Biochemist: The target is the glycosyltransferase subfamily 4-like N-terminal domain-containing protein from Mycobacteriaceae, and its sequence, possibly just one domain, is: MRVAIVAESFLPNVNGVSNSVLRILEHLRRTGHEALVIAPDNPPGEPRADRLHDGVRVHRVPARMFPR

The starting design is a 93-residue minibinder: MDEKLIEFLKEIYKDDAKDIYEELVKNIKDFGGKKKRLKPLFEEGIKIIREEYGNLRVEKVRVYESDKIIIYGARLVSENNEIFIFLTAPAKD

The predicted pose of the binder on its target:
Amino acid sequence: MRVAIVAESFLPNVNGVSNSVLRILEHLRRTGHEALVIAPDNPPGEPRADRLHDGVRVHRVPARMFPR
Amino acid sequence: MDEKLIEFLKEIYKDDAKDIYEELVKNIKDFGGKKKRLKPLFEEGIKIIREEYGNLRVEKVRVYESDKIIIYGARLVSENNEIFIFLTAPAKD
Repeated sequence: MRVAIVAESFLPNVNGVSNSVLRILEHLRRTGHEALVIAPDNPPGEPRADRLHDGVRVHRVPARMFPR
Repeated sequence: MDEKLIEFLKEIYKDDAKDIYEELVKNIKDFGGKKKRLKPLFEEGIKIIREEYGNLRVEKVRVYESDKIIIYGARLVSENNEIFIFLTAPAKD
């Protein structure tokens, strides 16, 4: 089974949101499920955020899709 | 505690559903989502999945809301793929 998690924050940012997503990803891996993340990219003018984390694909969207 | 949300999470997380729920609630104050923006964001997530994995049917769209947490969920299905998509946010703006 594959699970997509839409997260308003993910690595490289480290906070309660990204930590919760990482724990969910660990659970999914432990129980034999596939996972992917949909998360914001870095702000304009910065290097693009990684699209792969520990074997999990991360689909990046423009940061403005996650308003503050 | 919301038994219905935990039963929903059990479809995916099974015996760990309560622990996942508690982790989400524990960290929910760090989530910054606004209620009026959640549905468009969830729909964009579905669009991204369909672009990557094919034209999946959208099934079982559910929005669960307690006094602490909102979860949007859907099942995306084709002949070759089954993907569950989730978006979690705080219940208040």

Where does it sit?

Structural biologist: Its third strand pairs with the target strand running from Arg2 to Val6. Its third helix covers the target's Val6, Leu36, Ile38 and Val61, while its first two helices meet the target helix bearing Ser20, Ile24 and His27. All the structures, and every gain, loss or lack of effect, are computed estimates rather than measurements.

Biochemist: What does I49A do, in the binder's third helix?

Structural biologist: It is predicted to be deleterious. Ile49 nestles against the target's Ala4, Leu36 and Ile38, whereas alanine makes no lasting contact. The truncation probably leaves this hydrophobic patch underfilled, and new contacts elsewhere do not compensate. The starting sequence remains the working design.

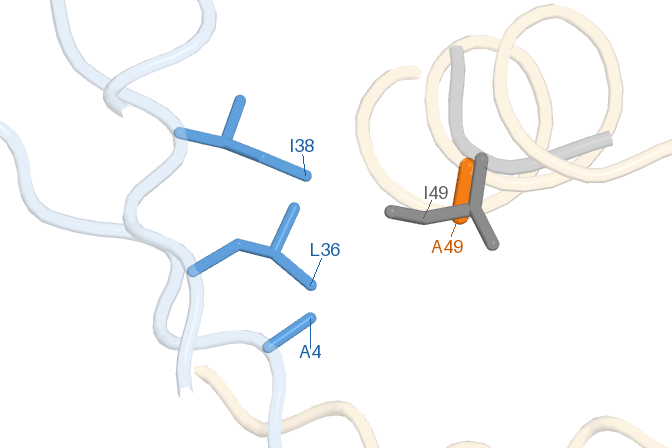
I49A beside the target's Ala4, Leu36 and Ile38, with the old side chain gray, the new one orange and target residues blue. These views use one predicted model apiece and draw its polar contacts as dashes; the text follows the consensus of the predictions, so the two can differ.

Biochemist: And F31M, in the same helix?

Structural biologist: The predicted effect is neutral. Phe31 touches the target's Glu8 and Val17, and methionine retains only Val17. A flexible nonpolar chain seems to serve as well as the ring, and Phe31 stays.

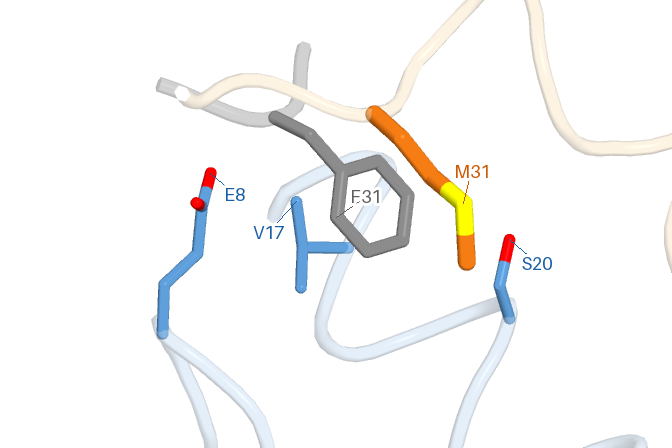
F31M with the target's Glu8, Val17 and Ser20.

Biochemist: What about I49F?

Structural biologist: Computed binding goes down sharply. The mutant cannot be placed reliably on the target, so there are no new contacts to interpret. A rigid ring may be too bulky for the space by the target's Ala4, Leu36 and Ile38. Together with alanine, it suggests a need for a medium-sized side chain, and we keep isoleucine.

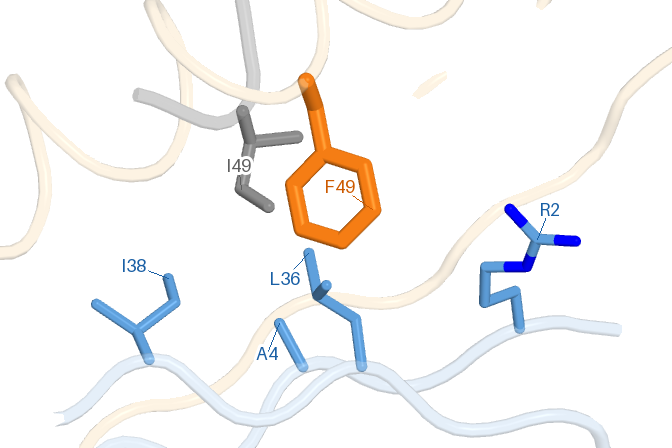
I49F with the target's Arg2, Ala4, Leu36 and Ile38.

Biochemist: How does Y13H fare, in the first helix?

Structural biologist: It is predicted to be tolerated, without gain. Tyr13 lies against the target's Ile24 and Leu28, while histidine only grazes the target's Met1. The tyrosine's hydrophobic contacts apparently add little overall. The working design is unchanged.

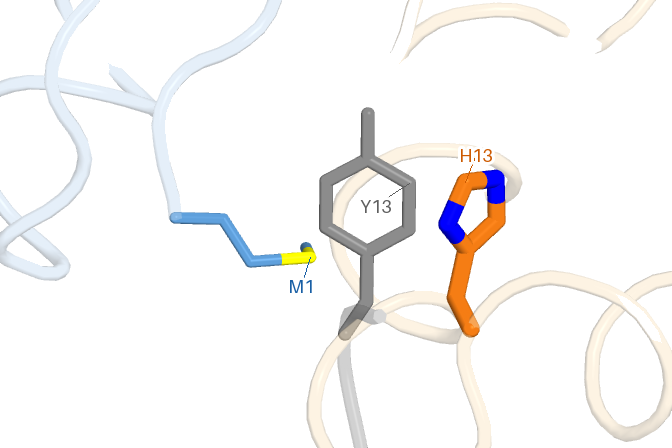
Y13H near the target's Met1, with the old binder laid onto the new pose.

Biochemist: And D30A, in the loop before the third helix?

Structural biologist: Computed binding stays about level. Asp30 touches the target's Gly16 and hydrogen-bonds to its backbone, and alanine does neither. That bond may be worth little, since water can satisfy such polar groups too. We stay with aspartate.

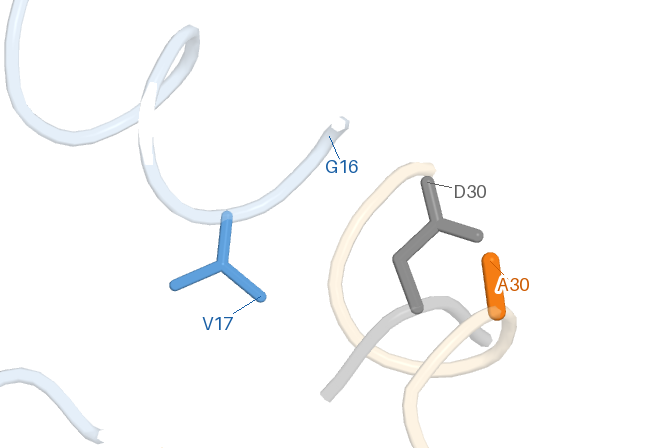
D30A with the target's Gly16 and Val17.

Biochemist: What happens with L87G, in the third strand?

Structural biologist: This is also predicted to be neutral. Leu87 rests on the target's Val6, which glycine scarcely reaches. Elsewhere, the binder's Arg37 gains contacts with the target's Phe66 and Pro67, while Gly32 loses a backbone hydrogen bond to the target's Glu8. These changes may offset one another, and the substitution is not kept.

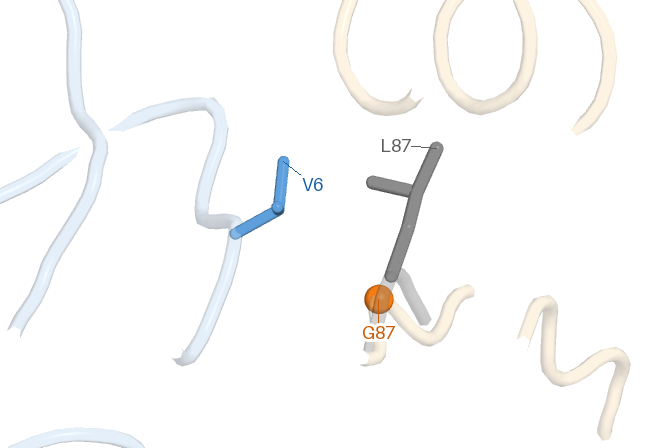
L87G beside the target's Val6.

Biochemist: What does Y13A give?

Structural biologist: By the score, it is on a par with the working design. Alanine gives up the target's Ile24 and Leu28 and merely brushes its Met1, and the binder's second helix loses contacts with the target's Arg23 and His27. This supports the inference that the ring is dispensable, but brings no advantage to carry forward.

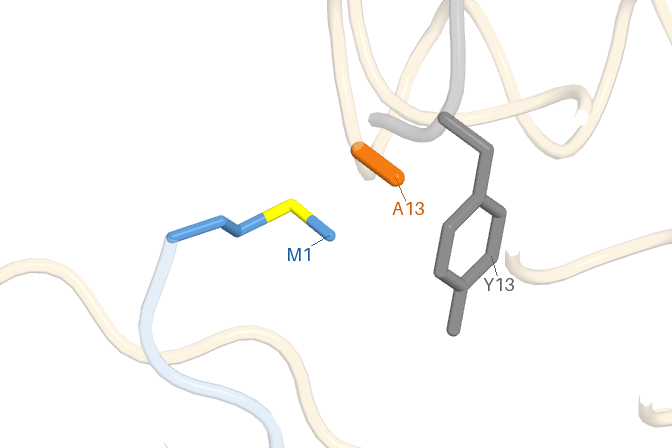
Y13A near the target's Met1, with the old binder laid onto the new pose.

Biochemist: And L87W?

Structural biologist: That mutant is a poorer predicted binder. Tryptophan keeps leucine's contact with the target's Val6 and adds Ala7, but the binder's Ile49 loses the target's Leu36. That loss also occurs with glycine, so it cannot alone explain the result. Perhaps the large ring is awkward beside the paired strands. Leu87 stays.

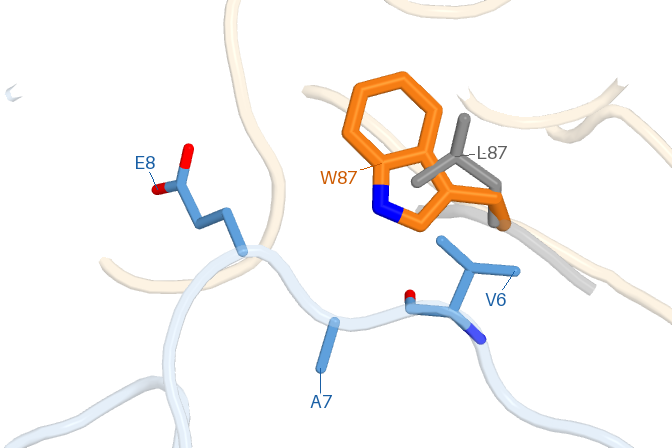
L87W with the target's Val6, Ala7 and Glu8.

Biochemist: How about N27T, in the second helix?

Structural biologist: It is predicted to be damaging. Asn27 touches the target's Gly16 and hydrogen-bonds to its Ser20. Threonine instead leans on the target's Arg23, which the binder's Glu23 no longer lies against. Losing the hydrogen bond may matter, as may placing a beta-branched residue in a helix. We retain asparagine.

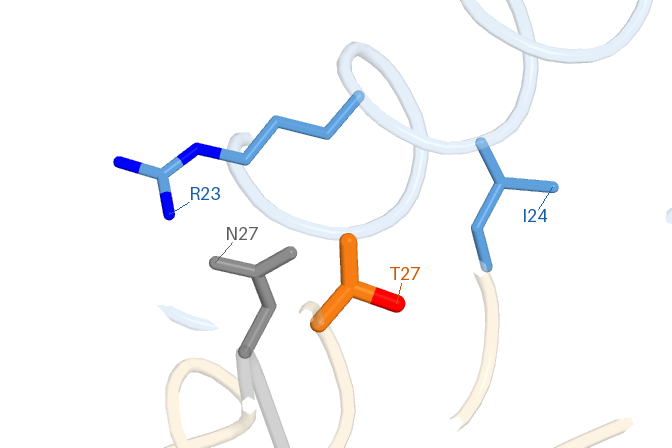
N27T with the target's Arg23 and Ile24, the old binder laid onto the new pose.

Biochemist: What of D16N, in the loop after the first helix?

Structural biologist: Predicted binding hardly moves. Asp16 hydrogen-bonds to the target's His27 and forms a salt bridge with its Arg30. Uncharged asparagine loses both and touches the target's Thr31. The charge pair thus seems nonessential, and the working design stands.

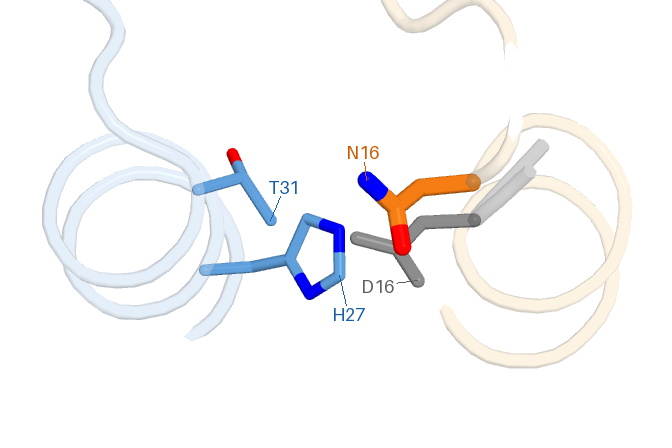
D16N with the target's His27 and Thr31, the old binder laid onto the new pose.

Biochemist: And F31Y?

Structural biologist: It is neither superior nor inferior by the score. Like methionine, tyrosine keeps the target's Val17 and lets go of Glu8. All three side chains offer Val17 a nonpolar surface, which may be enough here. Phenylalanine remains.

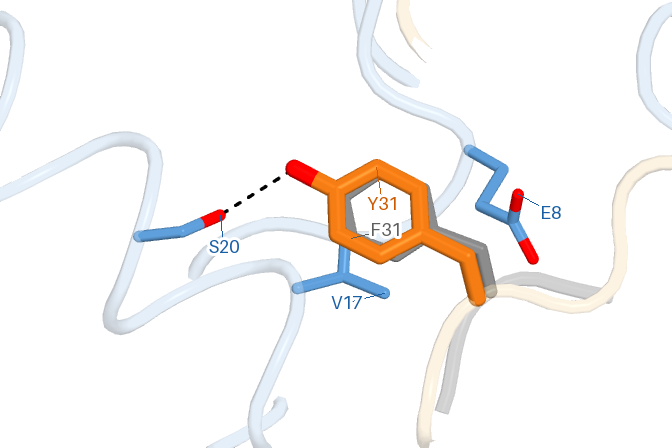
F31Y with the target's Glu8, Val17 and Ser20.

Biochemist: What does Y13E do?

Structural biologist: It is predicted to be beneficial. Glutamate abandons the target's Ile24 and Leu28 and finds no stable partner, but the binder repositions. Its Leu5 now meets the target's Ile24, Ile6 meets His27, and Leu38 meets Glu8, while its Ile20, Glu23 and Asp30 shed contacts. Since histidine and alanine are neutral, removing tyrosine is not sufficient. The charge may favor the new arrangement, in which aliphatic side chains cover the target helix. Y13E becomes the working design.

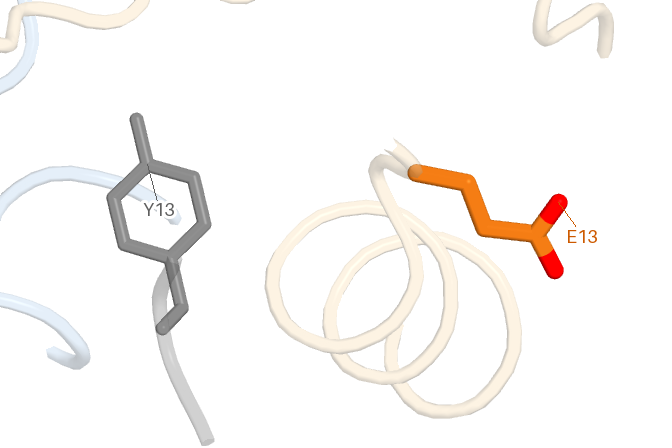
Y13E, with the old binder laid onto the new pose and no target residue close enough to draw.

Biochemist: On that background, what about M1S at the binder's N-terminus?

Structural biologist: Computed binding goes down. The binder's Met1 only skims the target's Arg23, and serine has no persistent contact. Yet the pose moves, and the newly acquired contacts of the binder's Leu5, Ile6 and Leu38 disappear, with others forming at Asp16, Glu23 and Asn27. Methionine may support the arrangement indirectly, so it stays.

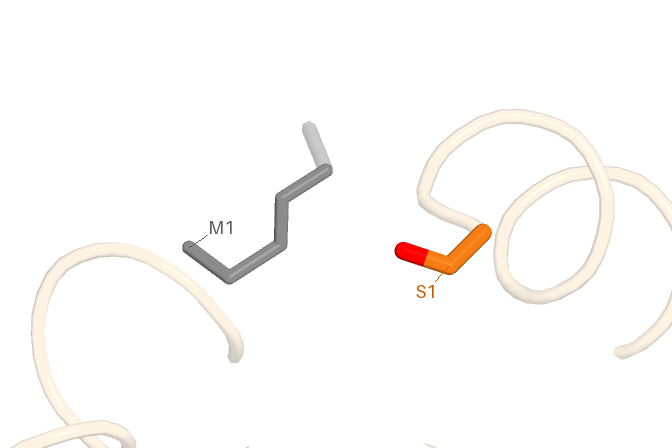
M1S, with the old binder laid onto the new pose and no target residue near enough to show.

Biochemist: And F84I, in the third strand?

Structural biologist: This mutant is a better predicted binder. Both side chains touch the target's Met1 and Val3, and the backbone hydrogen bonds to its Arg2 and Ala4 persist. The binder's Leu41 gains the target's Ala7, while a few contacts elsewhere lapse. The contacts do not clearly explain the improvement, though beta-branched isoleucine suits strands and may steady the pairing. The working design is now Y13E/F84I.

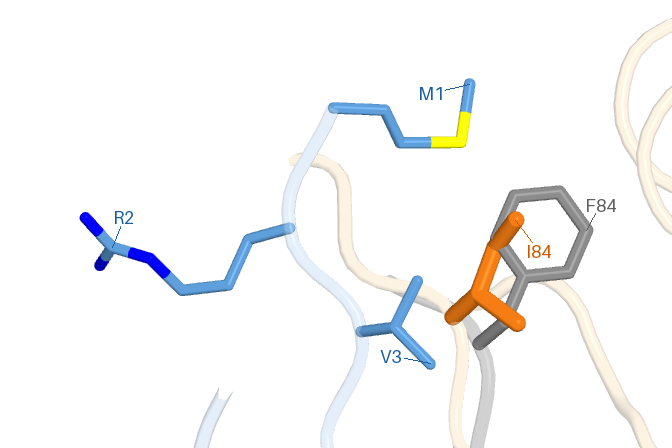
F84I with the target's Met1, Arg2 and Val3.

Biochemist: What about its neighbor, I85M?

Structural biologist: It is far inferior by the score. Ile85 sits against the target's Val6, and methionine reaches both Val6 and Ala4. However, the binder shifts, separating its Leu5 from the target's Ile24, Leu38 from Glu8, and Leu41 from Ala7. A longer, unbranched chain probably fits less well here, despite the added contact. Ile85 is retained.

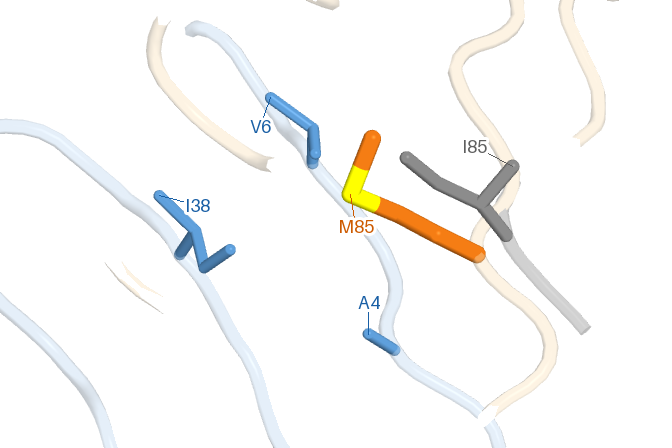
I85M with the target's Ala4, Val6 and Ile38.

Biochemist: And D93N, at the binder's C-terminus?

Structural biologist: The prediction is neutral. Neither aspartate nor asparagine engages the target consistently, so the side-chain charge likely matters little. The substitution is left out.

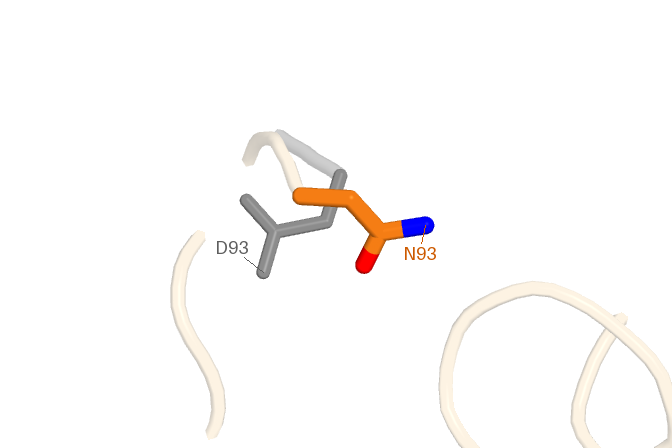
D93N, with no target residue close enough to draw.

Biochemist: Which design comes out best overall?

Structural biologist: Y13E/F84I, a far better predicted binder than the start, with a confidently modelled interface in which Glu13 now touches the target's Met1. Its sequence is: MDEKLIEFLKEIEKDDAKDIYEELVKNIKDFGGKKKRLKPLFEEGIKIIREEYGNLRVEKVRVYESDKIIIYGARLVSENNEIIIFLTAPAKD

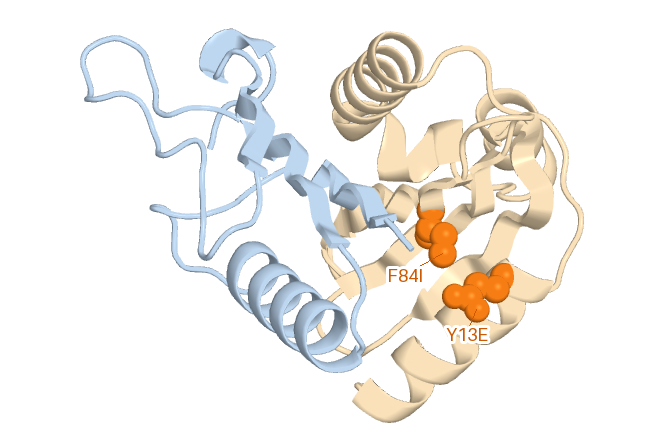
The final complex, with the target pale blue, the binder pale orange and the Y13E/F84I side chains as orange spheres.

Biochemist: So what does this target want from a binder?

Structural biologist: The predictions favor a strand whose residues 84, 86 and 88 pair with the backbone of the target's Arg2, Ala4 and Val6, with beta-branched isoleucine at 84 and 85. They also favor isoleucine at binder position 49, against the target's Ala4 and Ile38.

On the helical side, they prefer glutamate at binder position 13, with Leu5 and Ile6 covering the target's Ile24 and His27, and methionine retained at position 1. The binder's Leu41 and Ile48 add hydrophobic cover, and its Arg37 and Glu52 form salt bridges with the target's Glu8 and Arg57, though these four are untested by substitution.

Binder positions 16, 30, 31 and 93 tolerate the changes tried. The predictions argue against alanine and especially phenylalanine at 49, methionine at 85, serine at 1 and, in the starting background, tryptophan at 87 and threonine at 27.